The target was an N-acetyltransferase, or possibly one domain of it. Its binding site combined a helical surface bearing aromatic and acidic side chains with a neighbouring strand and loop.

Target sequence: MATEFSDQTDASRYAMHVDGELVGVLDYRILGDSISLTRAFTVPHHRGKGYAAQLVEYAVGEIEKGGTLRIVPMCWYVADWFEAHPDRAALLQRRAG

Starting nanobody (VHH): QVQLVESGGGLVQAGGSLRLSCAASGRLDDDWRVGWFRQAPGKERESVAAISWGFGVTHYADSVKGRFTISRDNSKNTVYLQMNSLKPEDTAVYYCAAVYGDSTTDRDDYDYWGQGTQVTVSS

The predicted pose of the binder on its target:
Amino acid sequence: MATEFSDQTDASRYAMHVDGELVGVLDYRILGDSISLTRAFTVPHHRGKGYAAQLVEYAVGEIEKGGTLRIVPMCWYVADWFEAHPDRAALLQRRAG
Amino acid sequence: QVQLVESGGGLVQAGGSLRLSCAASGRLDDDWRVGWFRQAPGKERESVAAISWGFGVTHYADSVKGRFTISRDNSKNTVYLQMNSLKPEDTAVYYCAAVYGDSTTDRDDYDYWGQGTQVTVSS
């Protein structure tokens, strides 16, 4: 099983592939010093396998590494993810640098 | 597709308790959220409580905090609303609702709804 994460900047989304198949995406919008995570989507026949949570984890890690953008969790899934991961809450308070 | 069936409503005296159940026909995996809503006569439907299936994160309306508890039983594919210290103001039809993680950005915008169960709290 080969898992691949990517940032598809032309489509403004993070993507996850498993064995070459797209299994999920996480849409974003960058405005000023913020990156809004607007929609989590898992391909229907790949649901129930934990892919959405893995993709959020990847995206949050990439945003943390990539600079100074503050995360805005626009959809309920990402908002609840942050509630469940309070150690990452500083990324919601990040200051433009 | 998910079908939701509520049960456990009824008539109870003020100060009493009821436990509502919401049984889902389809499996609710980690990416679902289930909520309880209520609607009293002449009022708009309002959110009461919600739970993220996978995360276990709970949300409550201010009017029910400390009195109501939402919980889930994964093995029974069922969500519960334990309602304690009931007041006449809690009288309403209570609805169970569910949404999958990719269908909305609004925390109160749910795709699947039950038919409702009546809760009546007498003084």

Numbering ran sequentially along each chain, without an antibody scheme. The target's helix presented Trp76, Tyr77, Asp80, Trp81, Glu83 and Ala84, its strand Thr38 to Thr42, and its loop Arg47 and Gly48. Nothing was measured at the bench; all structures and binding effects were computational predictions. Each design made substitutions in the best nanobody so far, the incumbent, and was judged against it.

The first design was p.Asp29Ala/p.Ser52Leu/p.Val57Ala. In CDR1, Asp29 had hydrogen-bonded to the backbone of target Gly48; in CDR2, Ser52 had hydrogen-bonded to target Asp80, and Val57 had rested against Asp80 and Glu83. Predicted affinity was far lower. No reliable complex emerged, and the loss of polar contacts may have contributed.

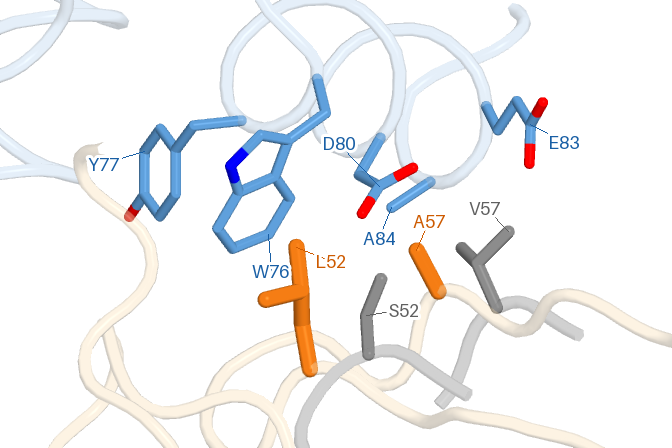
The substitutions p.Ser52Leu/p.Val57Ala near target Asp80 and Glu83, with old side chains gray, new ones orange and target residues blue. Each close-up shows one of several predicted models, with close polar atoms joined by dashes; only those that persist from model to model count as bonds in the text.

Next came p.Arg33Asn/p.Tyr100Asn/p.Thr105Ser. Arg33 of CDR1 had lain against target Trp76 and formed a salt bridge with Asp80. In CDR3, Tyr100 had contacted target Arg47, and Thr105 target Met74 and Cys75. The set was predicted to be very harmful. The binder's placement became uncertain, perhaps because the shorter side chains could not reach their partners.

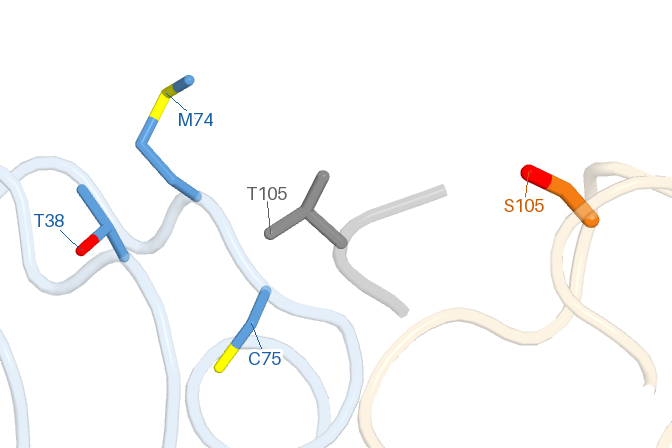
The p.Thr105Ser site near target Met74 and Cys75, overlaid on the incumbent's pose.

Alone, p.Tyr100Lys replaced the ring beside target Arg47 with a flexible cation. Predicted affinity was lower, and no dependable pose was found. Aromatic rings can stack against arginine, so losing that surface was a plausible cause.

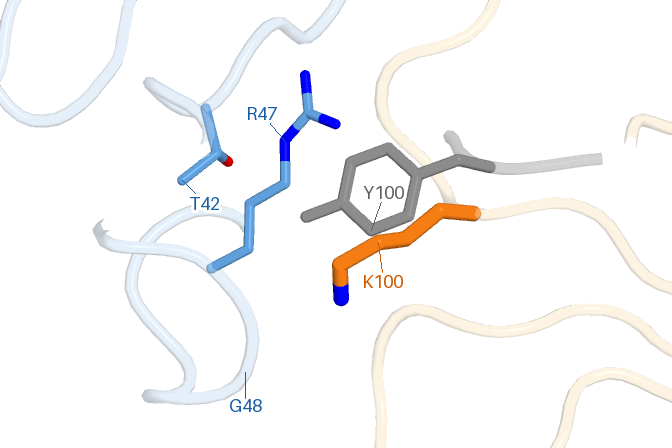
The p.Tyr100Lys site with target Thr42, Arg47 and Gly48.

In p.Trp32Pro/p.Arg33Trp/p.Asp102Ser, Arg33 changed along with its neighbour Trp32, which had grazed target Trp76. Asp102 of CDR3 had contacted target Phe41, paired with Arg47 and made a backbone hydrogen bond to Arg39. Modelled binding was much weaker. The geometry was unresolved, but two lost salt bridges or a loop distorted by proline could have been responsible.

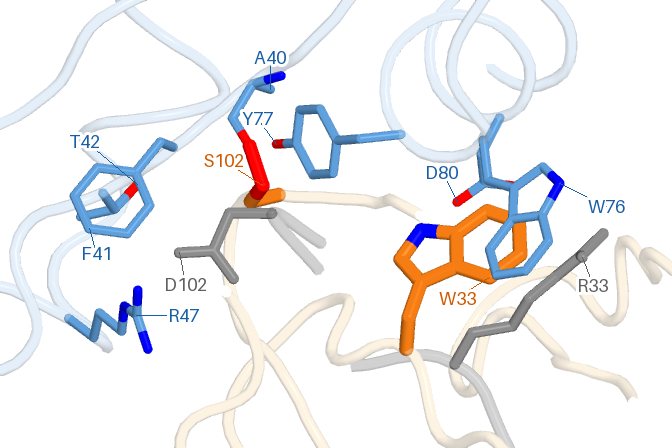
The p.Arg33Trp/p.Asp102Ser sites with target Arg47, Trp76 and Asp80.

The design p.Ser52Asn/p.Val57Met/p.Asp102Phe enlarged two residues facing target Asp80 and the one paired with target Arg47. It was predicted to be strongly harmful. Crowding was possible, although no trustworthy structure was available to show it.

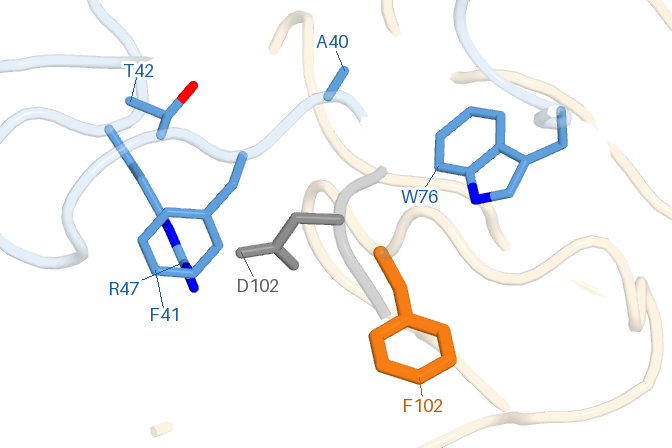
The p.Asp102Phe site with target Phe41, Thr42 and Arg47.

With p.Val99Leu/p.Gly101Pro/p.Thr104Gly, three CDR3 residues changed that had only brushed target Trp76 and its surroundings. Predicted affinity was higher, and this became the incumbent. Leu99 settled against target Trp76 and Pro101 against Trp76 and Tyr77, while Gly104 had no steady partner. Better nonpolar coverage of the rings probably contributed.

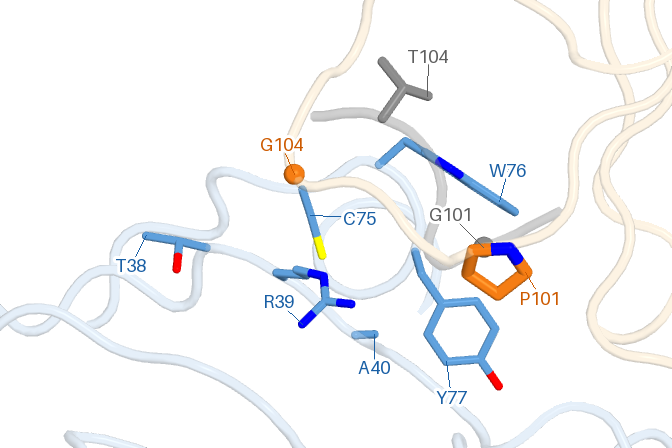
The p.Gly101Pro/p.Thr104Gly sites with target Cys75, Trp76 and Tyr77.

Then p.Asp29Ser/p.Leu99Tyr/p.Pro101Met altered the contact with target Gly48 and both new contacts with Trp76. The combination was predicted to be harmful. Ser29 and Tyr99 scarcely reached their partners, though Met101 touched target Trp76, Tyr77 and Asp80. Its reach apparently could not offset looser packing elsewhere.

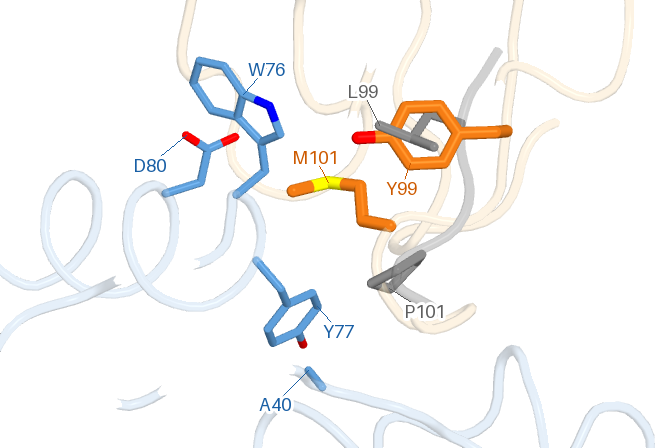
The p.Leu99Tyr/p.Pro101Met sites with target Trp76, Tyr77 and Asp80.

Before p.Val57Tyr/p.Tyr100Glu/p.Thr105Asp, Val57 had lain against target Asp80, Glu83 and Ala84, Tyr100 had met target Arg47, and Thr105 had lacked a steady contact. Predicted affinity fell sharply, with no convincing pose. Offering Arg47 an opposite charge did not rescue this combination.

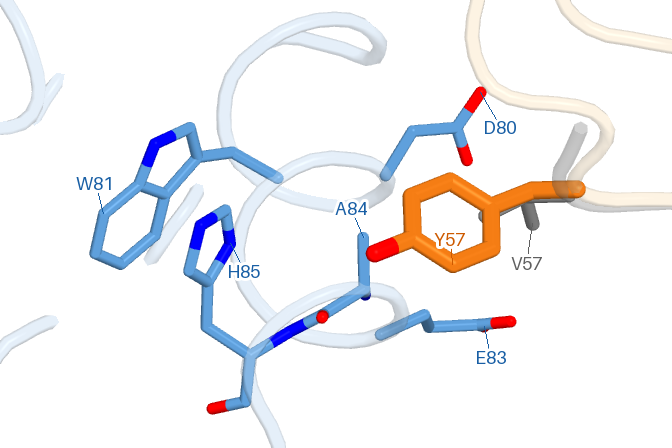
The p.Val57Tyr site near target Asp80, Glu83 and Ala84, overlaid on the incumbent's pose.

The reversion p.Pro101Gly removed the ring lying against target Trp76 and Tyr77. It was predicted to be harmful. Glycine merely skimmed those residues and Ala40, suggesting that proline's packing or rigidity mattered in this version of the loop.

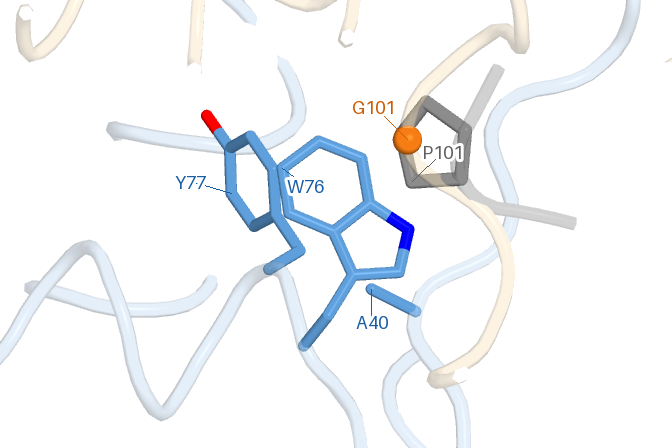
The p.Pro101Gly site with target Ala40, Trp76 and Tyr77.

In p.Tyr100Met, the ring against target Arg47 became a flexible thioether. Predicted affinity dropped. Met100 made only glancing contact with target Arg47 and Trp76, while binder Asp31 lost its packing against Tyr77 and Pro101 against Trp76. Position 100 thus seemed to help seat other parts of the interface.

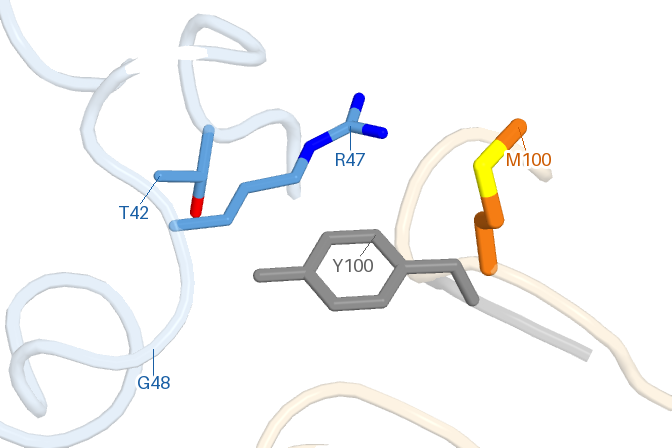
The p.Tyr100Met site with target Thr42, Arg47 and Gly48.

The substitution p.Trp32Tyr shrank a CDR1 aromatic at the fringe of target Trp76. It was predicted to be helpful and was carried forward. Tyr32 remained equally peripheral, and binder Asp102 lost its salt bridge to target Arg47, so the contacts did not explain the gain.

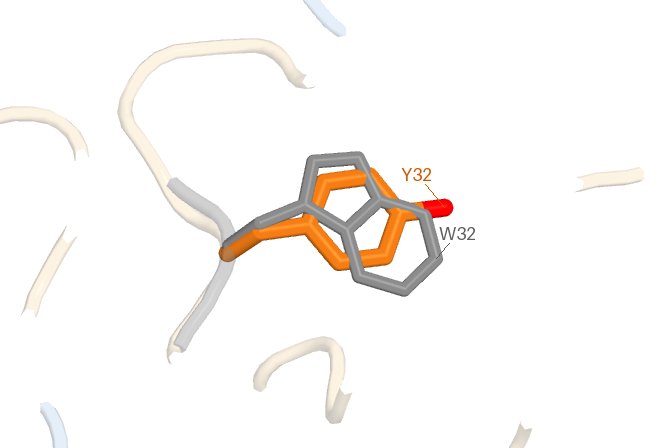
The p.Trp32Tyr site, with no target residue close enough to draw.

For p.Ser52Asn/p.Pro101His/p.Gly104Ser, the old residues had respectively hydrogen-bonded to target Asp80, covered Trp76 and Tyr77, and grazed Thr38, Met74 and Cys75. Predicted affinity was far lower. Yet Asn52 kept the hydrogen bond, His101 added strand contacts including a hydrogen bond to target Thr42, and binder Phe55 reached target Ala53. Binder Asp31 lost its packing against Tyr77, but the contacts hardly explained so large a decline.

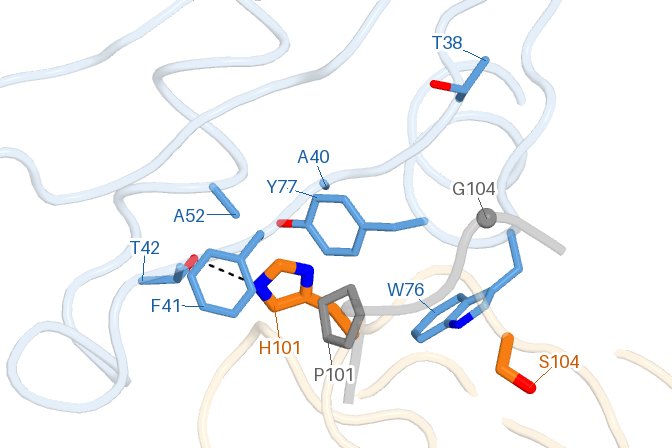
The p.Pro101His/p.Gly104Ser sites with target Thr42, Trp76 and Tyr77.

The design p.Leu99Val/p.Tyr100Arg/p.Pro101Gly reverted two residues lying against target Trp76 and replaced the ring beside Arg47. Predicted affinity rose, making this the incumbent. Val99 still contacted Trp76, Gly101 touched the target only lightly, and Arg100 lay against Arg47 despite their like charges. Binder Asp102 gained packing against target Ala40 and hydrogen bonds to Thr42, including one between backbones. Since p.Pro101Gly alone had been unfavourable, the substitutions probably worked together to fit CDR3 to the strand.

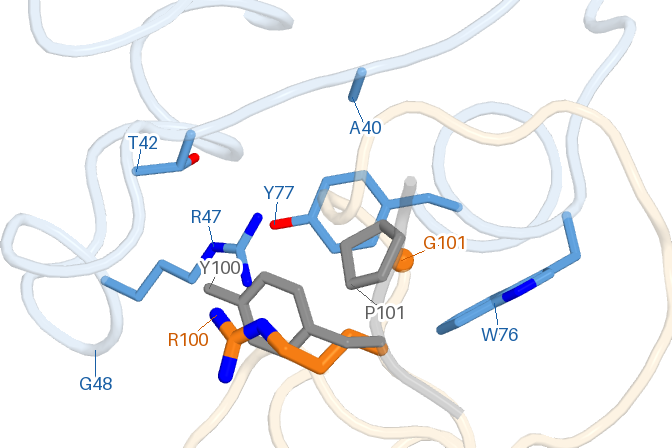
The p.Tyr100Arg/p.Pro101Gly sites with target Thr42, Arg47 and Trp76.

Next, p.Arg33Pro/p.Phe55Leu/p.Ser103Gly replaced the salt-bridge partner of target Asp80, a CDR2 ring nestled among target Tyr77, Asp80, Trp81 and Ala84, and a CDR3 serine with only faint contacts. The changes were predicted to be very harmful. The binder could not be placed reliably, plausibly because its hold on the helix was disrupted.

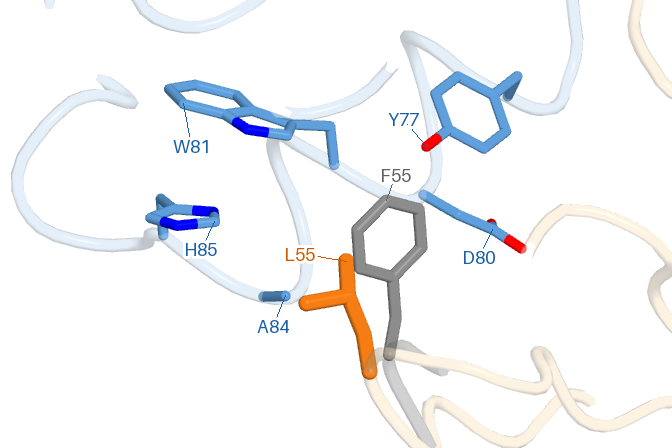
The p.Phe55Leu site near target Tyr77 and Trp81, overlaid on the incumbent's pose.

By itself, p.Phe55Leu removed the same ring from that helical patch. Predicted affinity was again far lower, with no settled pose. Leucine is also hydrophobic, so the patch appeared to need phenylalanine's size or flat aromatic face.

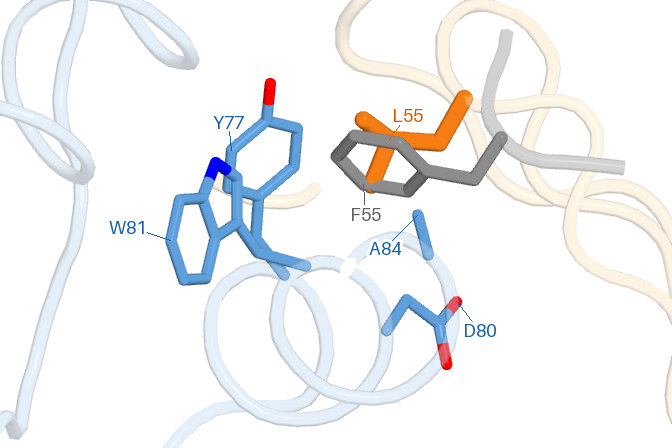
The p.Phe55Leu site with target Tyr77, Asp80, Trp81 and Ala84.

The substitution p.Tyr32Phe took the hydroxyl from a residue just touching target Trp76. It was predicted to be harmless but offered no clear gain, so the incumbent stayed. Phe32 was just as peripheral, suggesting that the hydroxyl mattered little.

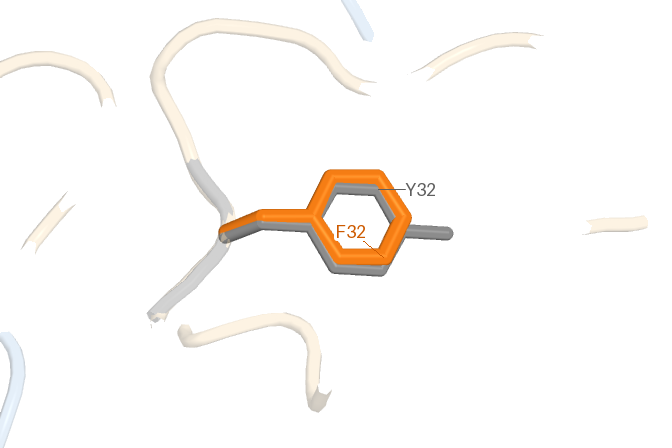
The p.Tyr32Phe site, with no target residue near enough to show.

The best design overall carried p.Trp32Tyr/p.Tyr100Arg/p.Thr104Gly, with a confidently modelled interface and far higher predicted affinity than the start.

Final nanobody: QVQLVESGGGLVQAGGSLRLSCAASGRLDDDYRVGWFRQAPGKERESVAAISWGFGVTHYADSVKGRFTISRDNSKNTVYLQMNSLKPEDTAVYYCAAVRGDSGTDRDDYDYWGQGTQVTVSS

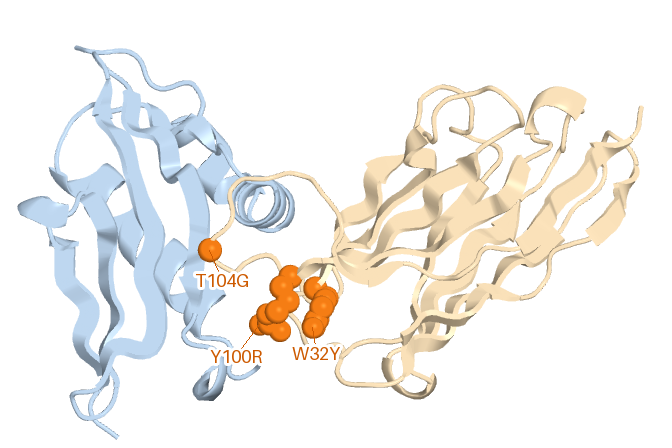
The final complex, with the target pale blue, the binder pale orange and side chains differing from the start as orange spheres.

Against the target's helix, the predictions favoured a binder with aromatic Phe55, the clearest individual requirement. They also favoured keeping cationic Arg33, small polar Ser52 and compact Val57 around target Asp80, although these were changed only in combinations. Binder Asp31 and His59 hydrogen-bonded to target Tyr77 and Asp80, respectively, and were never varied.

Along the strand and loop, the favoured CDR3 placed Asp102 and Gly104 in backbone pairing with target Thr42 and Ala40, and a planar side chain, tyrosine or arginine, at position 100 against Arg47. Position 99 suited valine or leucine against target Trp76, the choice of proline or glycine at 101 depended on its neighbours, and CDR1 position 32 preferred a single aromatic ring to tryptophan. The predictions argued against leucine at 55, lysine or methionine at 100, and treating extra contacts as proof of a better fit.